Q: The target is an HTH asnC-type domain-containing protein from a Marinimicrobia bacterium, with this sequence: MKLDHTDKELLKELQANARITNAELAKRINLSPSSTLERVKKLEASGLIDRYVTLLDEKKAGYSCITFVEVTLARHGETPVENFFNSMSNMDEVLECHHITGEGDFLLKIATRDIPHYDELILHGLSALPNVQHLKTSVVLSTFKHKTMLPL

The starting design is a 69-residue minibinder: MKLIKNDNYVLPFEHDPNEEITDEEQIEVIKIFARAWGIDAIKSALEYYEEKGDERLARNYRKALEELQ

Modelled complex:
Amino acid sequence: MKLDHTDKELLKELQANARITNAELAKRINLSPSSTLERVKKLEASGLIDRYVTLLDEKKAGYSCITFVEVTLARHGETPVENFFNSMSNMDEVLECHHITGEGDFLLKIATRDIPHYDELILHGLSALPNVQHLKTSVVLSTFKHKTMLPL
Amino acid sequence: MKLIKNDNYVLPFEHDPNEEITDEEQIEVIKIFARAWGIDAIKSALEYYEEKGDERLARNYRKALEELQ
Repeated sequence: MKLDHTDKELLKELQANARITNAELAKRINLSPSSTLERVKKLEASGLIDRYVTLLDEKKAGYSCITFVEVTLARHGETPVENFFNSMSNMDEVLECHHITGEGDFLLKIATRDIPHYDELILHGLSALPNVQHLKTSVVLSTFKHKTMLPL
Repeated sequence: MKLIKNDNYVLPFEHDPNEEITDEEQIEVIKIFARAWGIDAIKSALEYYEEKGDERLARNYRKALEELQ
């Protein structure tokens, strides 16, 4: 799917504020409301617009402890990877789970409310899973940039 | 008590599920938590473990707080 200039401007506006009205979006990109809606629907149907979400301030939501955890599994075929991924999908505190290159197999982003919550998740959540061989935790000291918009 | 300024070098910590963490290792992890989330978070965790009756964790949190002074 090829994006023209108007599609790129539309996507910039939507990424900055998905609650923008179609009328306001149309004004900003110099199209009629009907043409704007058609472009949005096409981009949604293509899957380029994946989904709409609301982002919360983690600290104000009571989630002050942010960590990245690198997980190493005992070496096996595809089944250990699939089982681990399924387990992560069931753990609400795991915000991201990435299969990575390097010595570790997965990189997790984890948000917990406090230190005892983190300890419980590590000890009785991750460490208790089958085939977990090693965990490496990097504690987030500060987040200086957390951008969700893709530059088009 | 004085917090360390401009120290951006903090080592990640590692854990092998089949090995127990030593008291010394746990105290160092607690210090990393203090750096990341503040002394008050450590004090709150200590109160939690004291109420729960986890004497080993409570002792290690007390020791970490003592060493951070």

Where do they meet?

A: A binder strand pairs with the target strand around Leu135 and Thr137. The binder's first two helices cover a neighboring patch that includes target Ile115, Pro116, Tyr118 and Val139. All structures and binding effects here are computed, not measured.

Q: Binder Ala41 and Ile42, in the second helix, both graze target Ile115. Is Ala41Leu with Ile42Tyr bad news for binding?

A: Yes, predicted binding suffers badly, and the binder has no reliable modelled placement. The larger side chains may crowd the helix, though neither can be blamed alone.

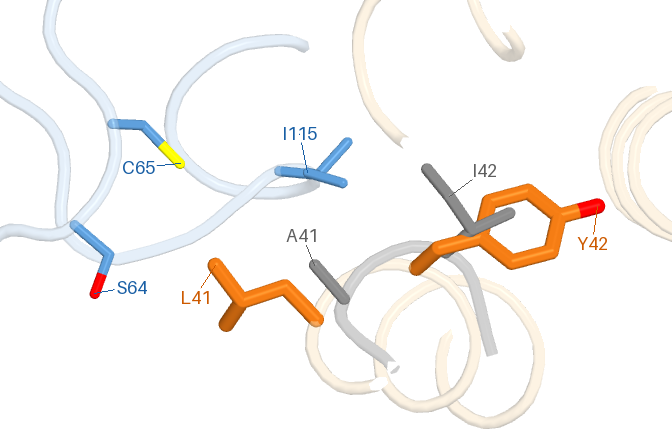
Ala41Leu and Ile42Tyr near target Ser64, Cys65 and Ile115, with old side chains gray, new ones orange and target residues blue. Each close-up shows one of several predicted models, with close polar atoms joined by dashes; the description keeps to bonds found in a majority of the models.

Q: Binder Pro12, in the loop before the strand, rests against target Lys136. Is binding diminished in the Pro12Ile variant?

A: No, predicted binding is about the same. Isoleucine keeps that contact and also reaches target Ser138, to no evident benefit. Proline stays.

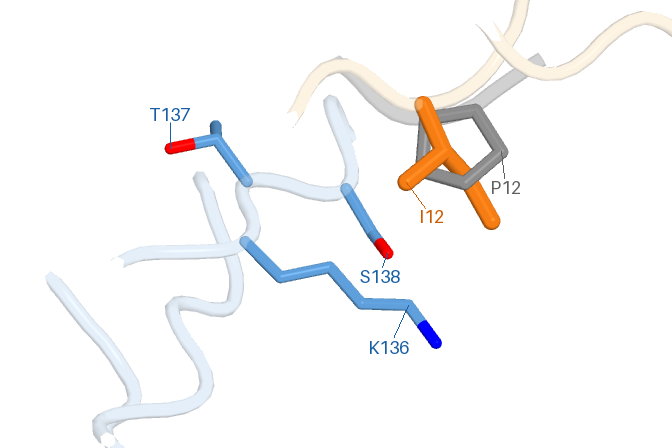
Pro12Ile with target Lys136, Thr137 and Ser138.

Q: Binder Asp16, just past the strand, brushes target Gln133. Is binding enhanced by Asp16Asn?

A: No, it is essentially unaltered in the prediction. Asparagine makes the same light contact, suggesting that the charge matters little in this design. Aspartate stays.

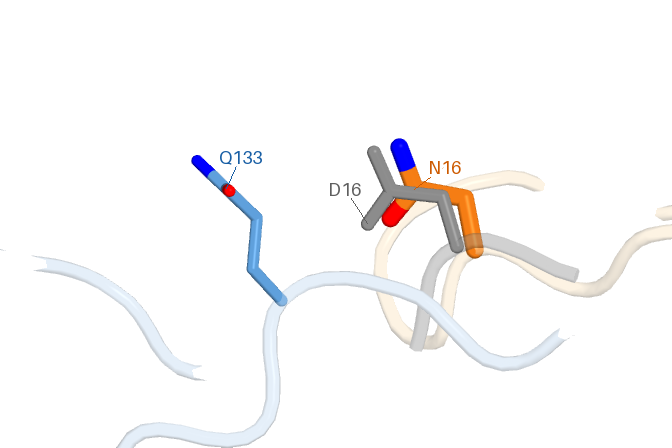
Asp16Asn beside target Gln133.

Q: Binder Phe13 lies against target Tyr118 and Thr137, with a backbone hydrogen bond to the latter, while Ile42 grazes target Ile115. Say we engineer in Phe13Ile and Ile42Val. Gain, loss, or no real change?

A: A predicted gain, and this becomes the baseline. Ile13 keeps the backbone bond but gives up the ring's packing, and Val42 still skims Ile115. Binder Glu14 loses contact with target Lys136, and binder Phe33 with target Val139. Those losses don't explain a gain. Beta-branched isoleucine may suit the strand, but either mutation could be responsible.

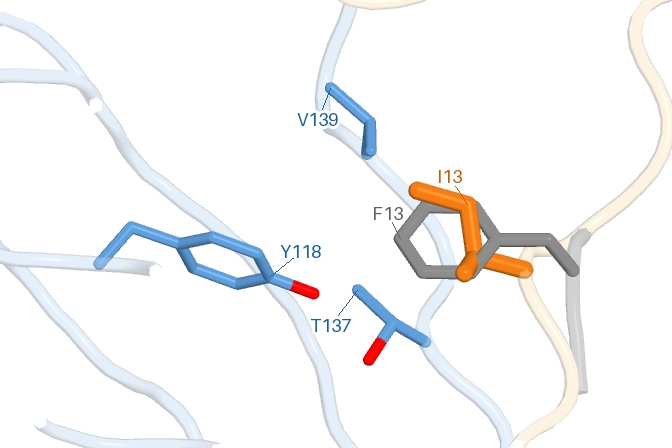
Phe13Ile with target Tyr118, Thr137 and Val139.

Q: Binder Asn8 sits in a loop, with no lasting target contact. Does Asn8Gly hurt?

A: No, predicted binding rises, so Gly8 joins Ile13 and Val42 in the baseline. Glycine makes no steady contact either. Binder Glu14 regains target Lys136, while binder His15 stops packing against target Leu135. The effect is presumably indirect, perhaps because glycine lets the loop turn more easily.

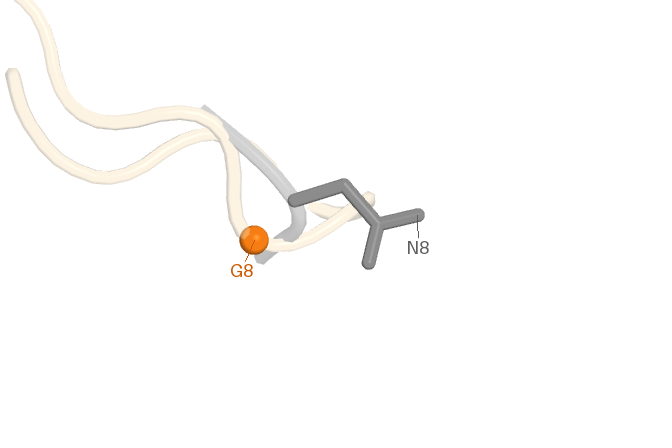
Asn8Gly, with no target residue close enough to show.

Q: In this baseline, binder Val10 grazes target Leu141 and binder Asp16 hydrogen-bonds to target His134. Do Val10Phe and Asp16Pro diminish binding?

A: Yes, predicted binding is greatly diminished. Phe10 settles against Leu141, and binder Glu14 and His15 gain contacts, including a salt bridge from Glu14 to target Lys136. But Pro16 loses the hydrogen bond, and binder Pro17 leaves target Ser127 and Val132. Proline may distort the strand's exit, although its effect isn't isolated.

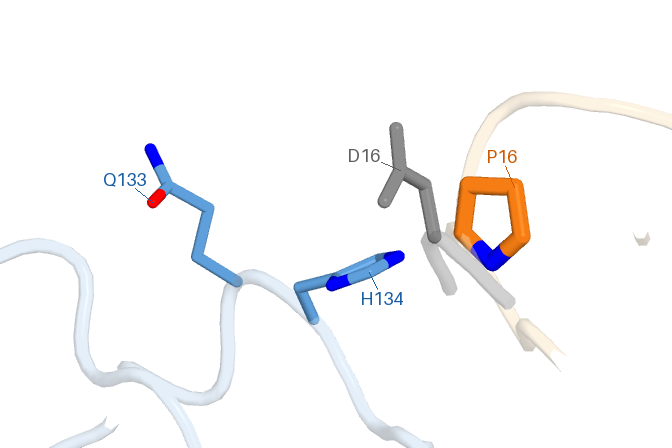
Asp16Pro near target Gln133 and His134.

Q: Binder Pro12 touches target Lys136, and Phe33, in the first helix, sits against target Ile115 and Tyr118. Do Pro12Asn and Phe33Asn enhance binding?

A: No, it is predicted to fall sharply. Asn12 keeps Lys136 and adds a hydrogen bond to target Ser138, but Asn33 only skims the phenylalanine's partners. Losing a large hydrophobic ring over this patch is the likelier cause, though the mutations come together.

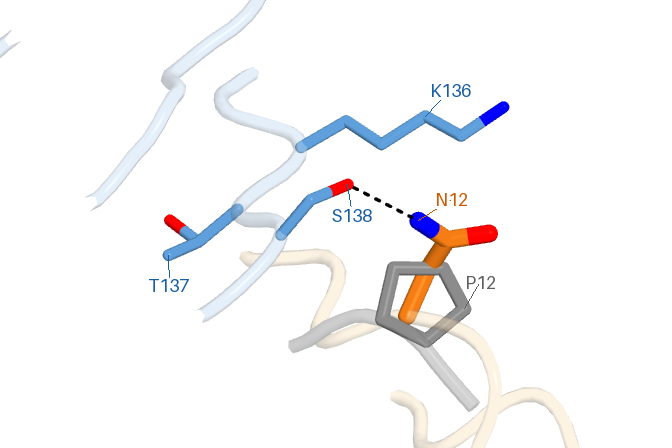
Pro12Asn with target Lys136, Thr137 and Ser138.

Q: Binder Ile13 makes the backbone bond to target Thr137. Suppose we put in Ile13Arg: gain, loss, or no real change?

A: A large predicted loss. The binder shifts, Arg13 finds no stable partner, and binder Glu14 and Asp16 lose their hydrogen bonds to target His134. A long, charged side chain seems to upset strand pairing beside this largely hydrophobic surface.

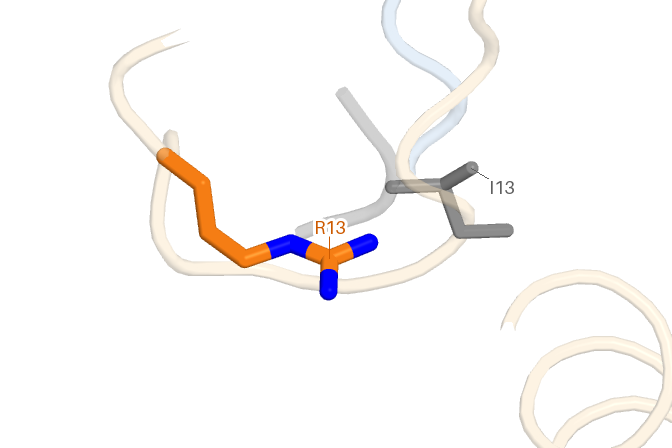
Ile13Arg, with the old binder overlaid on the new pose and no target residue close enough to show.

Q: Binder Phe33 covers target Ile115 and Tyr118. Is Phe33His bad news?

A: Yes, predicted binding suffers. Histidine reaches both residues, so the contacts alone don't explain it. Its smaller, more polar ring is probably a poorer match for hydrophobic neighbors, which also fits the result with asparagine.

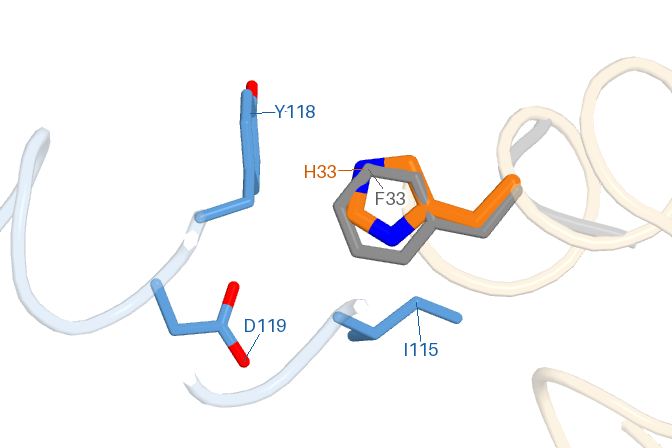
Phe33His with target Ile115, Tyr118 and Asp119.

Q: Binder Ile13 pairs with target Thr137, while Glu19, in a loop, has no regular target contact. Is binding diminished with Ile13Met and Glu19Gly?

A: Yes, heavily, according to the prediction. Met13 loses the backbone bond and just brushes target Leu135. Both hydrogen bonds to target His134 go, although binder Arg35 reaches target Leu141. Flexible methionine may hold the strand less well, but Gly19 could also contribute.

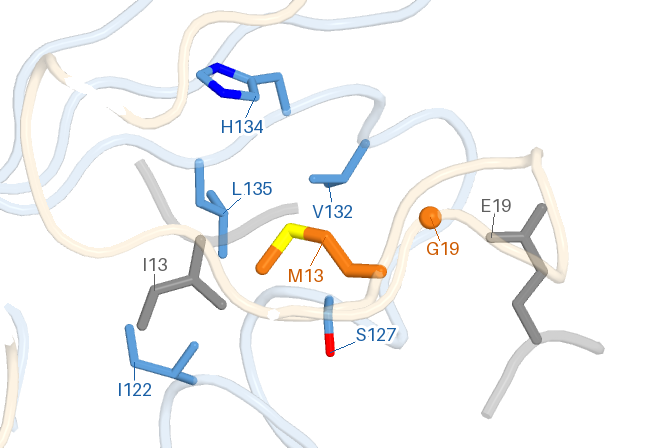
Ile13Met and Glu19Gly, with the old binder overlaid on the new pose, near target Ile122, Ser127, Val132, His134 and Leu135.

Q: Binder Glu14, in the strand, hydrogen-bonds to target His134 and lies against both it and Lys136. Does Glu14Phe enhance binding?

A: No, predicted binding is much weaker. Phe14 makes only glancing contact with target Leu135 and Lys136, and binder Asp16 also loses its bond to His134. A nonpolar ring likely cannot replace a carboxylate between histidine and lysine.

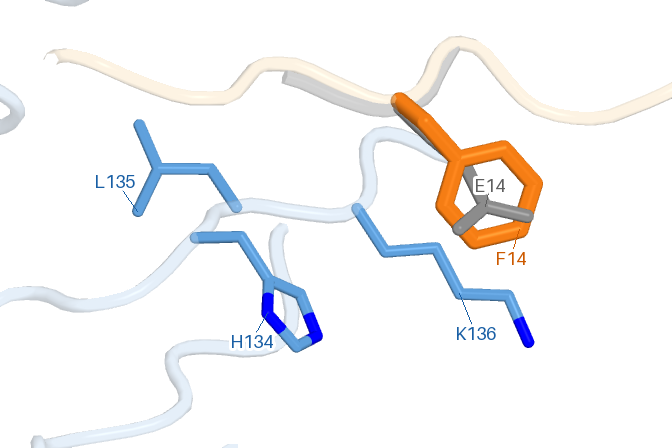
Glu14Phe with target His134, Leu135 and Lys136.

Q: Say we combine Ile13Phe and Glu14Val, at the binder residues bonded to target Thr137 and His134 respectively. Which way does binding go?

A: Steeply down, in the prediction. Phe13 keeps the backbone bond and contacts target Thr137 and Val139, while Val14 rests against target His134 and Lys136. Yet neither Val14 nor binder Asp16 hydrogen-bonds to His134. Packing seems a poor substitute for those bonds, though undoing Ile13 may cost something too.

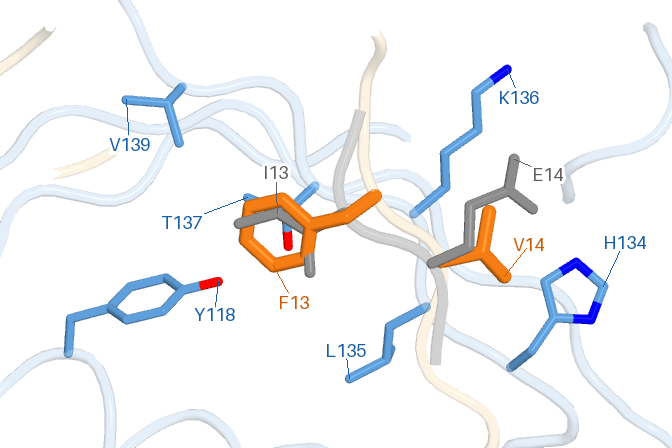
Ile13Phe and Glu14Val with target Tyr118, His134, Lys136, Thr137 and Val139.

Q: Binder Ile13 and His15 make backbone bonds to target Thr137 and Leu135. Is Ile13Phe with His15Gln bad for binding?

A: Yes, it is predicted to suffer severely. Both backbone bonds survive and Phe13 meets target Tyr118 and Thr137, but binder Asp16 loses its bond to target His134. The contacts hardly explain so large a drop, and the mutations can't be separated.

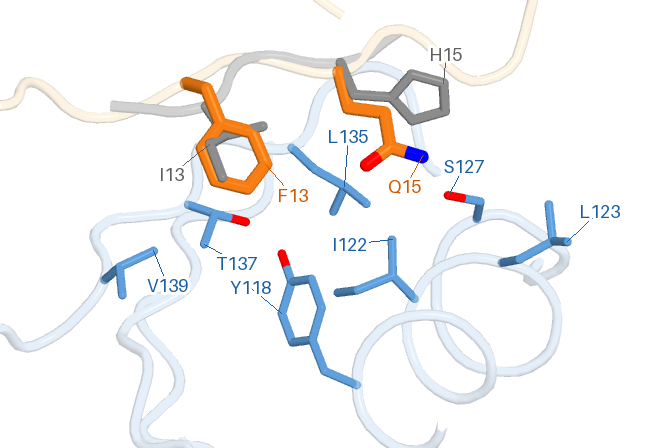
Ile13Phe and His15Gln with target Tyr118, Ser127, Leu135 and Thr137.

Q: Binder Val42 lightly touches target Ile115. Is binding diminished by Val42Trp?

A: Yes, predicted binding drops a long way. Tryptophan still only grazes Ile115, so the contacts give no reason. Its bulk may disturb how the binder's helices fit together, consistent with the earlier variant containing Tyr42.

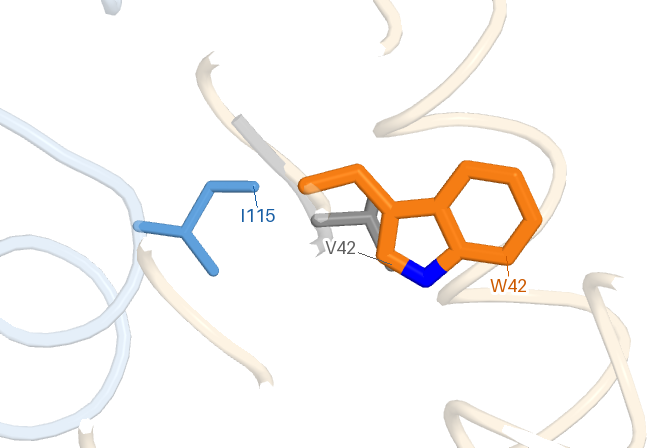
Val42Trp beside target Ile115.

Q: Binder Ile13 pairs with target Thr137, and Pro17 nestles against target Ser127, Val132 and Gln133. Is binding enhanced by Ile13Asn with Pro17Tyr?

A: No, it is greatly diminished in the prediction. The binder moves, Asn13 merely skims target Leu123 and Ser127, and Tyr17 has no settled contact. Binder Pro12 and Glu14 lose target Lys136 and His134, respectively. Asparagine's weak preference for strands or the loss of compact proline could each be responsible.

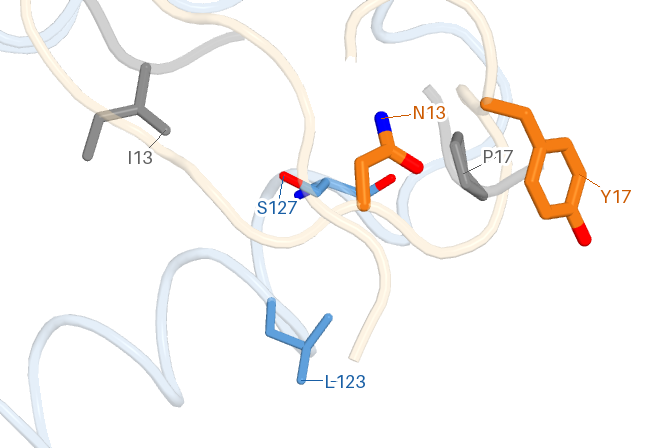
Ile13Asn and Pro17Tyr, with the old binder overlaid on the new pose, near target Leu123 and Ser127.

Q: Binder Glu14 bonds to target His134 and touches Lys136. If we engineer in Glu14Ala, is that a gain, a loss, or no real change?

A: A large predicted loss. Alanine retains only faint contact there, and new packing by binder Val10 and His15 doesn't compensate. Since small and large nonpolar replacements both fare poorly, the missing carboxylate is a likelier cause than crowding.

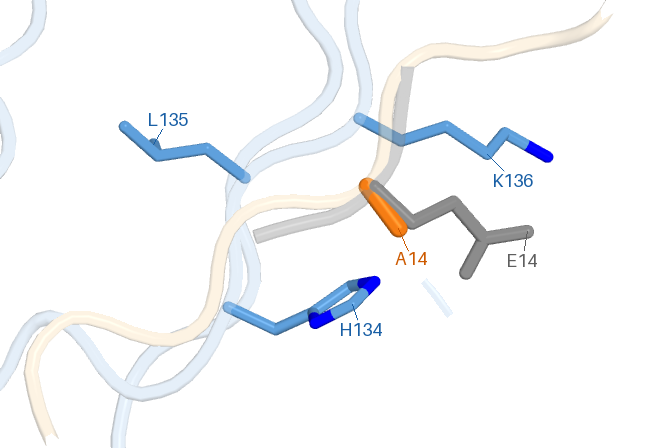
Glu14Ala with target His134, Leu135 and Lys136.

Q: Which design comes out best overall?

A: The one carrying Asn8Gly, Phe13Ile and Ile42Val. It is predicted to bind far better than the start, with a confidently modelled interface. Its sequence is: MKLIKNDGYVLPIEHDPNEEITDEEQIEVIKIFARAWGIDAVKSALEYYEEKGDERLARNYRKALEELQ

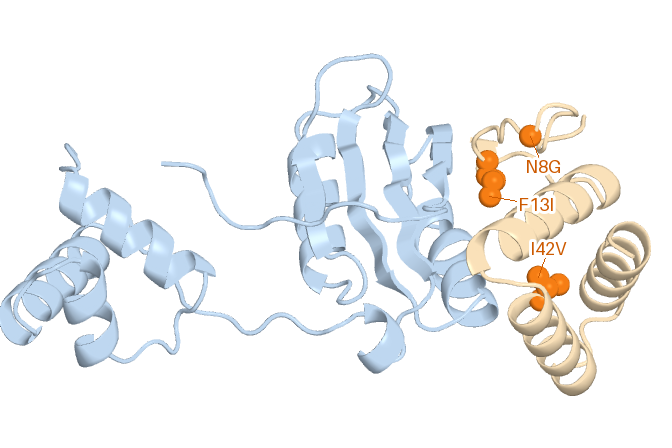
The final complex, with the target pale blue, the binder pale orange and the side chains at Asn8Gly, Phe13Ile and Ile42Val as orange spheres.

Q: What does this target want from a binder?

A: The predictions favor a paired strand, with binder Ile13 and His15 making backbone bonds to target Thr137 and Leu135. They favor glutamate at binder position 14, facing target His134 and Lys136. Binder Asp16 adds another bond to His134, and compact Pro17 fits against target Ser127, Val132 and Gln133.

On the helices, they favor a hydrophobic ring at binder position 33, over target Ile115 and Tyr118. Binder Ile32 and Trp37 cover target Val139, with Trp37 also reaching Cys65, Thr67 and Ile115. Binder Ala45, Tyr48 and Tyr49 meet target Pro116, while binder Tyr49 and Tyr61 hydrogen-bond to target Asp119. Apart from Phe33, these helix contacts are untested by mutation.

Away from the main contacts, the predictions favor glycine at binder position 8 and a modest side chain such as valine at 42. They argue against arginine at 13, nonpolar residues at 14, polar ones at 33 and bulky rings at 42, and against adding contacts at the expense of the strand's hydrogen bonds.